Mutating a nanobody against an Erysipelotrichaceae transcriptional repressor

The starting design was a 112-residue nanobody that met its target, a transcriptional repressor from Erysipelotrichaceae (possibly one domain of it), through all three CDR loops and some framework.

Target: MTYKHSKQRDMIMEFMQSMPGHASAEQIYEGMNQAGLKISLATIYRNLGILSDIQQVRKIPIDGDRFVYDKTSEPHYHFFCEKCHNLYDLEAPFDPEYQNQFTHDQVVGNIHSHEVVVKGVCKDCLDK

Starting nanobody: EVQLVESGGGLVQAGGSLRLSCVASGIPIVFYTLAWYRQPPGNERDWVATISFDRTSYADSVKGRFTVSRDNAKNTLYLQMNSLEPEDTATYYCWDFHSKIWGQGTLVTVSS

A model of the two together, with the target as the first chain:
């Protein structure tokens, strides 16, 4: 799929390189506006959708209808803490063959990717 | 280098109010989860409140009395403490879940 070049999309992608690994669209919006980059939230959602479609960022569901966007294109696994709502990168190595166990399910045609988000309570929240 | 500097502590009468500040440097706090902890004299450090971008949570002992907030433009975390009780006497610390860095603390003393 080919998208027209967009200066606003370039600005979003460049800003994401300066932020930590994951952020919601709302965090990206507020961070960009604090840096003097005035882009509407609607424009940020649209361009994050495009960046996800072309696999330059990863869109990670966390809870409910909420998502974070990961600037790292390399696949990896995540842990979501239900108490502090922080999303952590897991050090467990990504296994690209993990998805192959599903190829024999009758609904599956082709598998292109998989994502794992484990949920629970992080060690810092347990220790409180 | 990440640094967290708390301020705003002092002596206050029971029933009074106080607002603590934690100025962060080296991190833009809009992207991070931060918390307040407190250490009563002679006791272990206790969790008080946590703020992520869109959510807050509180220890049962402070619910309804304390409010955590932040000002991303000033890179500052706040703790508004109302209806203070002598049991709230402690050194208050801010904490960053990402860098695992503590501030130096600010002392709050609540007199009866």
């Amino acid at each position: 799929m080919t998208y027209k070049h967009s200066k606003q999309r370039d600005m979003i992608m460049e800003f994401m390189q300066s932020m930590p690994g994951h952020a919601s669209a709302e965090q990206i919006y507020e961070g960009m506006n604090q840096a003097g980059l005035k882009i509407s939230l609607a424009t940020i959602y649209r361009n994050l959708g495009i960046l996800s479609d072309i696999q330059q960022v990863r869109k990670i569901p966390i809870d409910g209808d909420r998502f974070v966007y990961d600037k790292t294109s390399e696949p990896h696994y995540h842990f979501f803490c239900e108490k502090c709502h922080n999303l952590y990168d897991l050090e467990a190595p990504f296994d690209p063959e993990y998805q192959n166990q599903f190829t024999h399910d009758q609904v599956v045609g082709n598998i292109h990717s998989h994502e794992v988000v484990v949920k629970g309570v992080c060690k810092d929240c347990l220790d409180k | 280098e990440v640094q967290l500097v708390e301020s705003g502590g002092g002596l206050v009468q029971a029933g009074g109010s106080l607002r603590l500040s934690c100025v962060a440097s080296g991190i833009p706090i809009v992207f991070y989860t931060l918390a307040w902890y407190r250490q009563p004299p002679g006791n272990e450090r206790d969790w008080v409140a946590t703020i992520s971008f869109d959510r807050t949570s509180y220890a049962d002992s402070v619910k309804g009395r304390f409010t955590v907030s932040r000002d991303n433009a000033k890179n500052t975390l706040y703790l508004q403490m109302n209806s203070l009780e002598p049991e709230d006497t402690a050194t208050y610390y801010c904490w960053d879940f990402h860098s695992k860095i503590w501030g130096q603390g600010t002392l709050v003393t609540v007199s009866s």

CDR1 lay against the target's helical F15, Q27 and E30 and the loop around P20. CDR2 reached target E26, Q27 and the strand residues D63, R66 and H85, while CDR3 sat by target D124. Numbering is sequential along each chain, and mutated positions always belong to the binder. All structures, and all verdicts on whether binding rose, fell or held, came from computation rather than measurement. Each step modified the current lead, and its mutations were kept only if the variant became the new lead.

Step 1. The mutations were V to F at position 30, Y to V at 32 and R to H at 55. V30 had contacted target Q27 and E30, Y32 target P20, and R55 target D63 and H85. Binding was predicted to diminish. No reliable pose emerged; histidine, short and mostly neutral, probably could not replace arginine's salt bridge to D63.

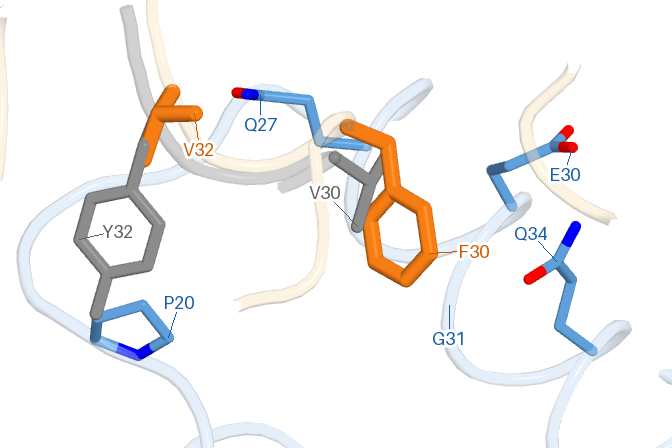
Positions 30 (V to F) and 32 (Y to V) near target P20, Q27 and E30, with old side chains gray, new ones orange and target residues blue. Throughout, dashed lines are the polar contacts of just the one model drawn; some don't hold up in repeat predictions, and the text doesn't count them.

Step 2. F to Y at position 31 accompanied Y to T at 32 and R to H at 55. F31 had packed against target F15, M19, P20, A23 and Q27. The set was predicted to diminish binding sharply, and its placement was uncertain. A hydroxyl may suit that largely nonpolar patch poorly.

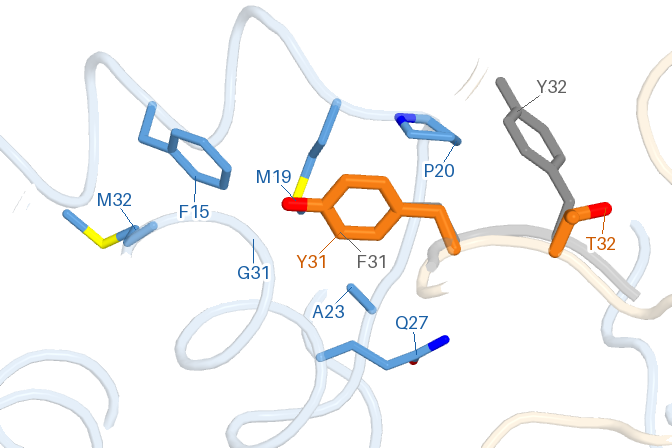
Positions 31 (F to Y) and 32 (Y to T) by target F15, P20 and Q27.

Step 3. This step combined F to Y at position 53, D to E at 54 and F to W at 97. F53 had rested on target E26 and Q27, D54 had paired with target R66, and F97 lay on target D124 and C125. Predicted binding fell steeply. Each mutation added bulk, but without a dependable pose crowding remained a guess.

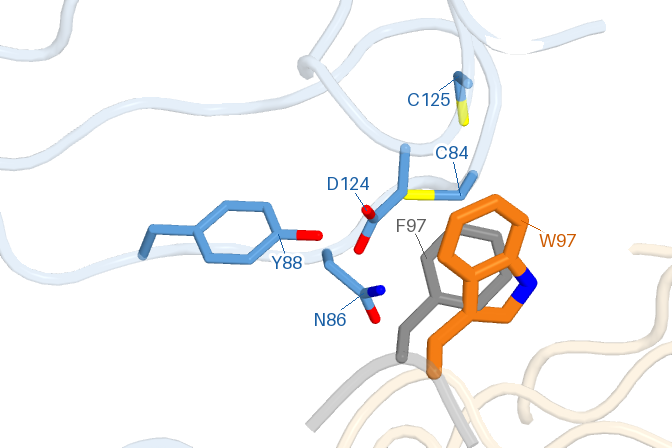
Position 97 (F to W) beside target Y88, D124 and C125.

Step 4. CDR2 received S to T at position 52, F to Y at 53 and D to N at 54. S52 had only grazed target C84 and H85. These mutations were predicted to diminish binding. The complex was not modelled confidently, though asparagine lacks the charge that had paired with target R66.

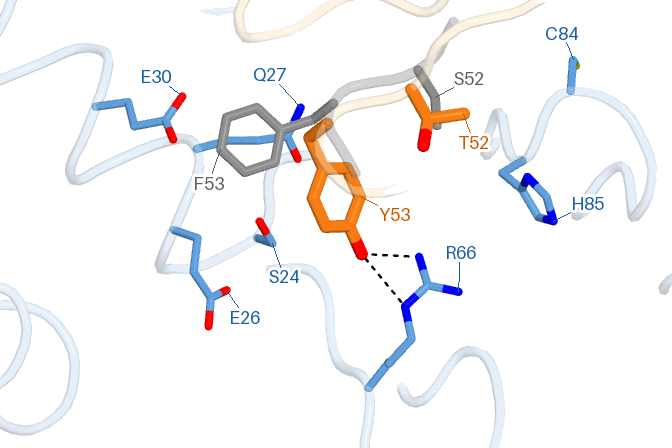
Positions 52 (S to T) and 53 (F to Y) near target E26, Q27 and H85.

Step 5. Y to F at position 32 was joined by F to V at 53 and S to I at 57, where serine had brushed target K83. A large loss of binding was predicted, with no settled pose. Valine may have been too short to cover target E26 and Q27.

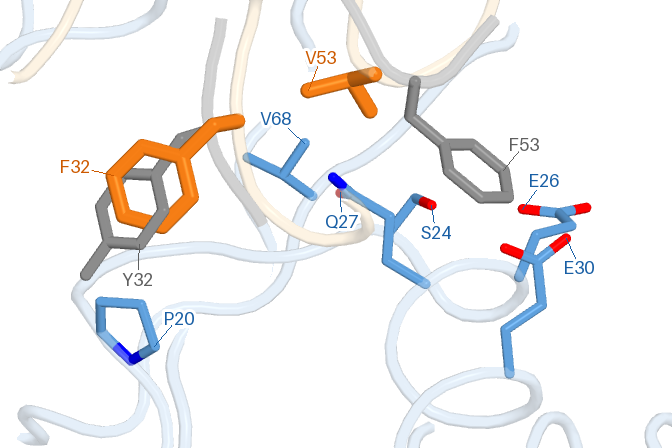
Positions 32 (Y to F) and 53 (F to V) with target P20, E26 and Q27.

Step 6. The variant carried Y to W at position 32, T to L at 33 and S to N at 57. T33 had lain at the edge of target C84 and N86. Binding was predicted to diminish greatly. No trustworthy pose showed why, although larger residues at 32 and 33 might not fit.

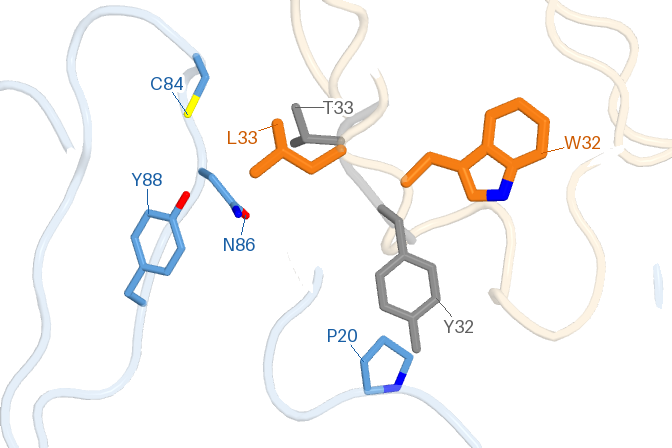
Positions 32 (Y to W) and 33 (T to L), overlaid on the earlier pose, near target P20, C84 and N86.

Step 7. Three aromatics facing target P20, Q27 and their neighbours were exchanged: F to V at position 31, Y to Q at 32 and F to W at 53. Modelled binding dropped sharply and the pose became uncertain. Removing both CDR1 rings plausibly left too little nonpolar surface against P20.

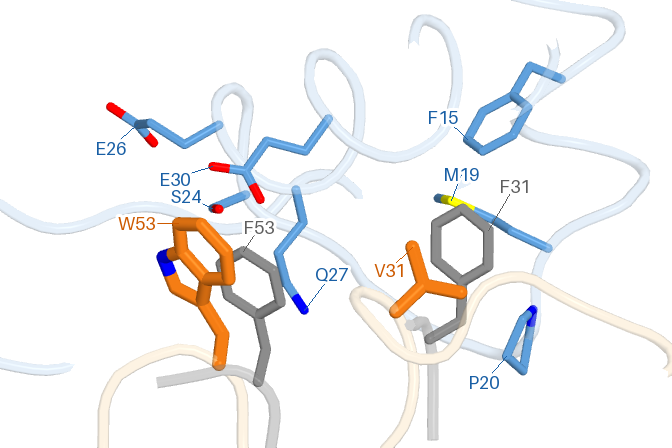
Positions 31 (F to V) and 53 (F to W) by target F15, P20 and Q27.

Step 8. F to L at position 31 came with S to F at 52 and R to I at 55, the latter two beside target H85. Together they were predicted to diminish binding severely. No clear pose identified a cause, but isoleucine can form neither of arginine's polar bonds to target D63 and H85.

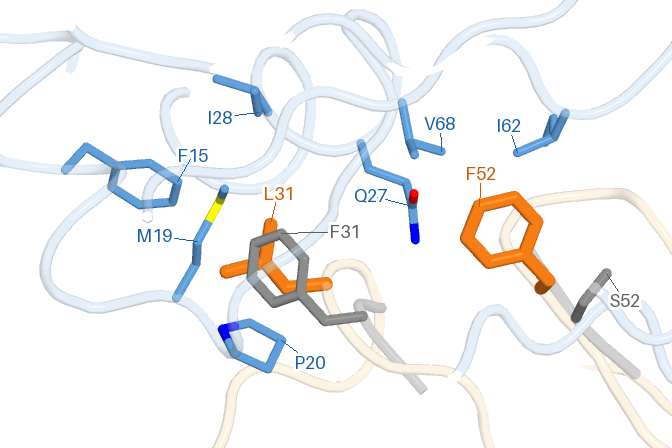
Positions 31 (F to L) and 52 (S to F), with target residues including F15, P20 and Q27.

Step 9. The mutations were S to F at position 52, R to K at 55 and K to N at 100, where lysine had formed a salt bridge with target D124. The predicted loss was large and the docking unresolved. Keeping a positive charge at 55 was not enough in this combination.

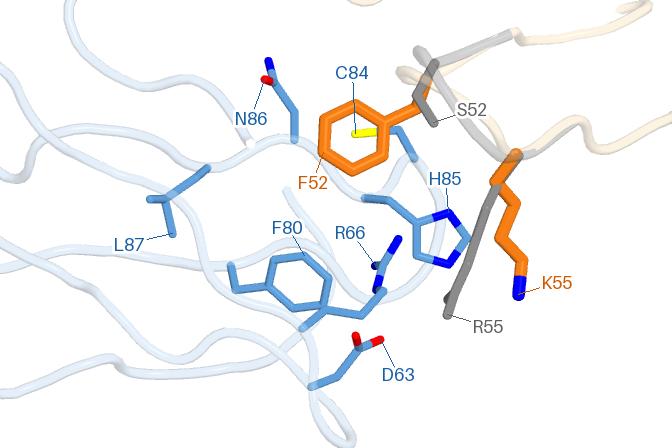
Positions 52 (S to F) and 55 (R to K), overlaid on the earlier pose, near target D63, R66 and H85.

Step 10. F to W at position 31 was combined with F to L at 97 and K to M at 100, both of which had contacted target D124. This was predicted to diminish binding heavily. Lacking a firm pose, an oversized ring at 31 and the missing charge at 100 were only candidate explanations.

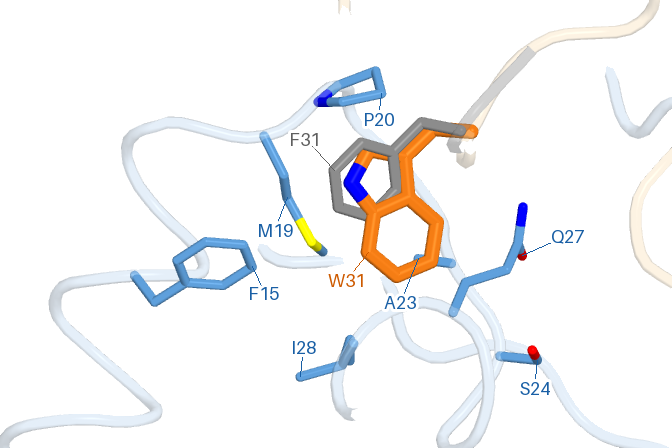
Position 31 (F to W), overlaid on the earlier pose, among target F15, M19 and P20.

Step 11. F to M at position 31 and Y to W at 32, both over target P20, accompanied R to Q at 55. Computed binding was far weaker, with no convincing pose. Neutral glutamine would have forfeited the salt bridge to target D63.

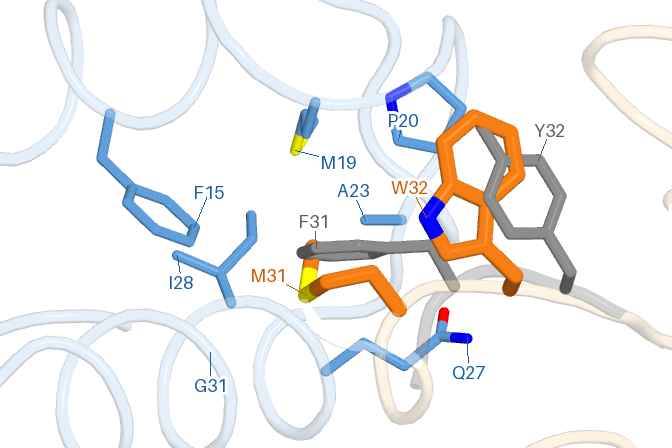
Positions 31 (F to M) and 32 (Y to W) against target F15, P20 and Q27.

Step 12. This step made S to D at position 52, F to P at 53 and W to L at 95, where tryptophan had scarcely reached target D124. Binding was predicted to diminish substantially. The pose was indeterminate; proline may have distorted CDR2 while removing its ring from target E26 and Q27.

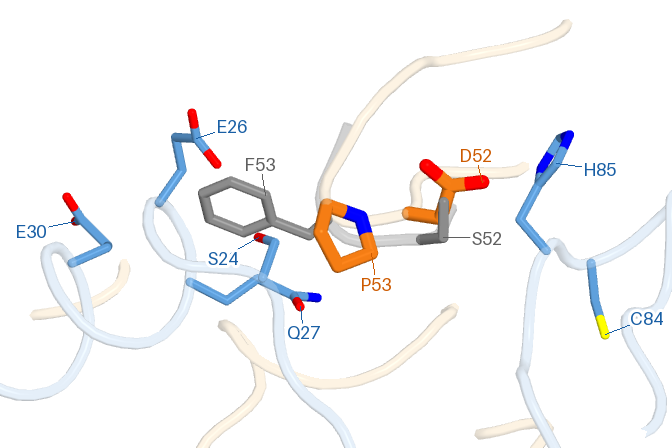
Positions 52 (S to D) and 53 (F to P) near target E26, Q27 and H85.

Step 13. F to H at position 31, S to K at 57 and F to V at 97 altered residues near target F15, K83 and D124, respectively. A steep decline in binding was predicted, without a credible pose. Histidine is polar for that patch, and lysine might repel K83.

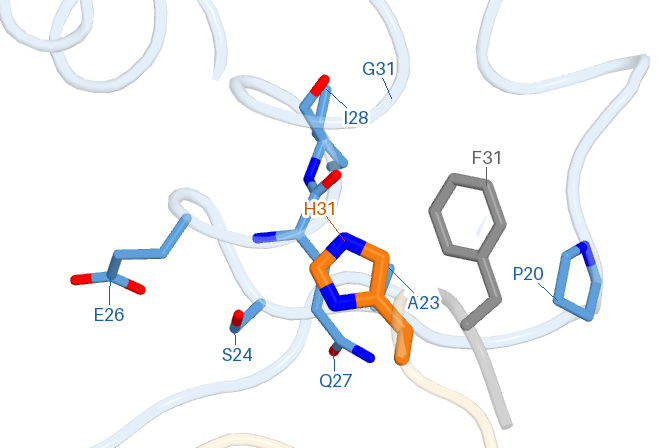
Position 31 (F to H), overlaid on the earlier pose, by target P20, A23 and Q27.

Step 14. P to I at position 28 was made with F to L at 31 and S to N at 52. P28 had no stable contact, F31 covered the patch around target F15, and S52 skimmed target C84 and H85. The set was predicted to boost binding greatly and became the current lead. I28 packed on target F15 and Q34, L31 retained target F15, P20 and Q27, and N52 packed on target H85 and hydrogen-bonded to its backbone. Binder N75 gained a hydrogen bond to target Q34 and binder H98 reached target P20, while binder N72 lost its bond to target E30. Wider nonpolar coverage and a new polar anchor probably helped, though no mutation was isolated.

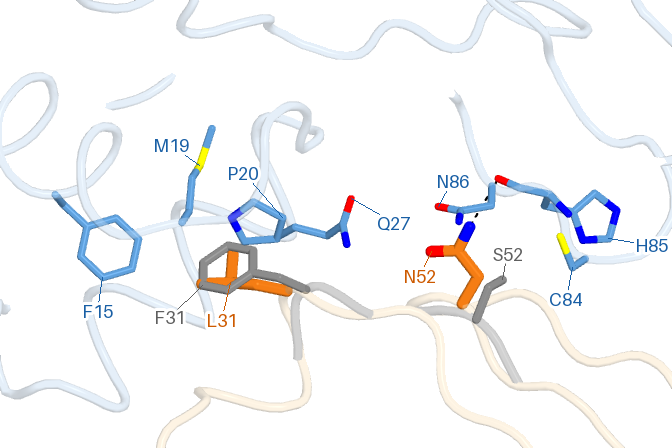
Positions 31 (F to L) and 52 (S to N) with target F15, P20 and H85.

Step 15. CDR3 received F to L at position 97, H to I at 98 and S to N at 99. In the current lead, F97 touched target C84 and D124, H98 touched target P20, and S99 had no steady partner. These mutations were predicted to boost binding, and all were carried forward. L97 now lay on target N86 and Y88, I98 stayed on P20, and N99 remained free. Aliphatic side chains may fit these surfaces better, although L97 had also appeared in the weaker variant of step 10.

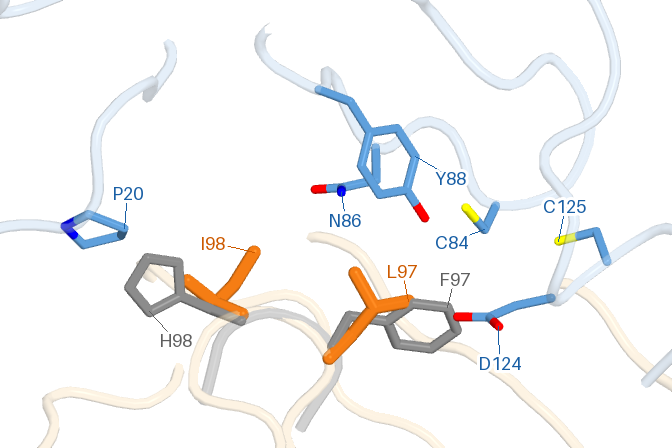
Positions 97 (F to L) and 98 (H to I) near target P20, N86 and Y88.

Step 16. V to Y at position 30, Y to F at 32 and I to L at 98 changed one residue on target Q27 and E30 and two on target P20. Binding was predicted to diminish sharply. No secure pose explained this, but both aromatic replacements of V30 had now accompanied losses, suggesting limited room.

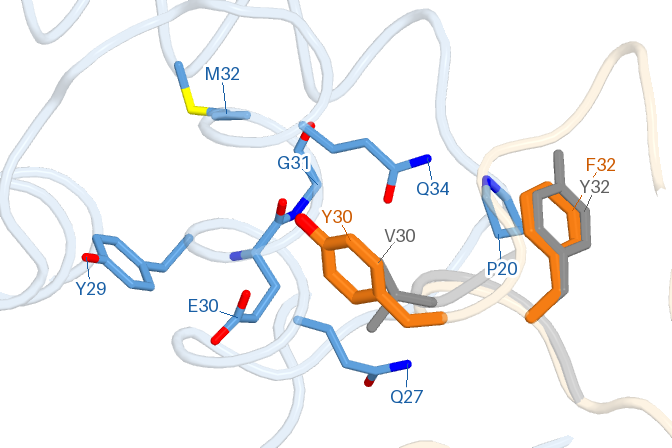
Positions 30 (V to Y) and 32 (Y to F), overlaid on the earlier pose, by target P20, Q27 and E30.

Step 17. The mutations were L to N at position 31, R to K at 55 and S to Y at 57. L31 had packed around target F15, R55 still paired with target D63, and S57 now hydrogen-bonded to the backbone of target K83. Predicted binding fell greatly and the placement was doubtful. A polar amide at 31 and loss of serine's bond could both have contributed.

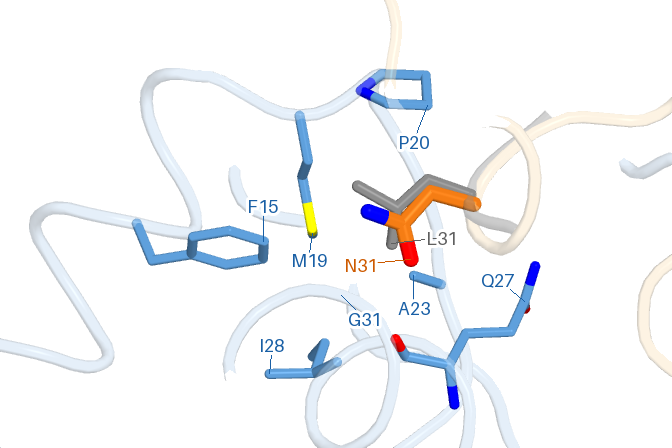
Position 31 (L to N), overlaid on the earlier pose, among target F15, P20 and Q27.

Step 18. L to F at position 31 came with F to M at 53 and D to E at 54. L31 had touched target F15, P20 and Q27, F53 target E26, Q27 and E30, and D54 target R66. The variant was predicted to diminish binding. F31 covered more of the target, and E54 kept the salt bridge and reached target H85, but M53 lacked the E30 contact. Binder I28 left target Q34, binder T50 left target C84, and binder N52 lost its backbone bond to H85. The larger ring or longer acid may have shifted the binder off these contacts.

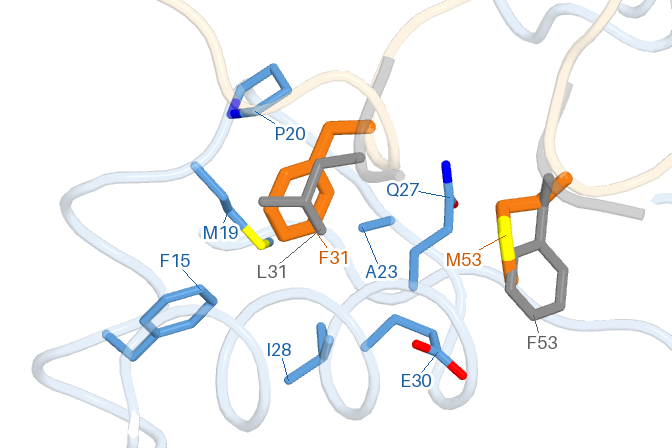
Positions 31 (L to F) and 53 (F to M) by target F15, Q27 and E30.

The best design came from step 15 and carried the mutations of steps 14 and 15. It was predicted to bind far better than the start, with a moderately confident interface.

Final nanobody: EVQLVESGGGLVQAGGSLRLSCVASGIIIVLYTLAWYRQPPGNERDWVATINFDRTSYADSVKGRFTVSRDNAKNTLYLQMNSLEPEDTATYYCWDLINKIWGQGTLVTVSS

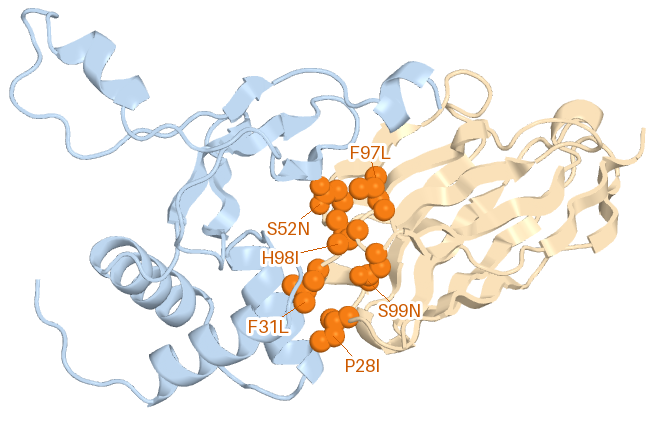
The final complex, with the target pale blue, the binder pale orange and side chains that differ from the start as orange spheres.

For this target, the predictions favored medium-sized aliphatic residues on the nonpolar surfaces: binder I28 and L31 on target F15, binder L31 and I98 on target P20, and binder L97 on target N86 and Y88. Binder Y32 added a ring over P20, while binder V30 and F53 covered the helix bearing target Q27 and E30. Elsewhere they favored matched polar groups: an acid at 54 for target R66, arginine at 55 for target D63, and asparagine at 52 and serine at 57 for the backbones of target H85 and K83.

The predictions disfavored polar or very large residues at 31, aromatics at 30 or 52, and every tested replacement of binder Y32, F53 or R55. Because mutations always came in groups, these preferences remain inferences about individual positions.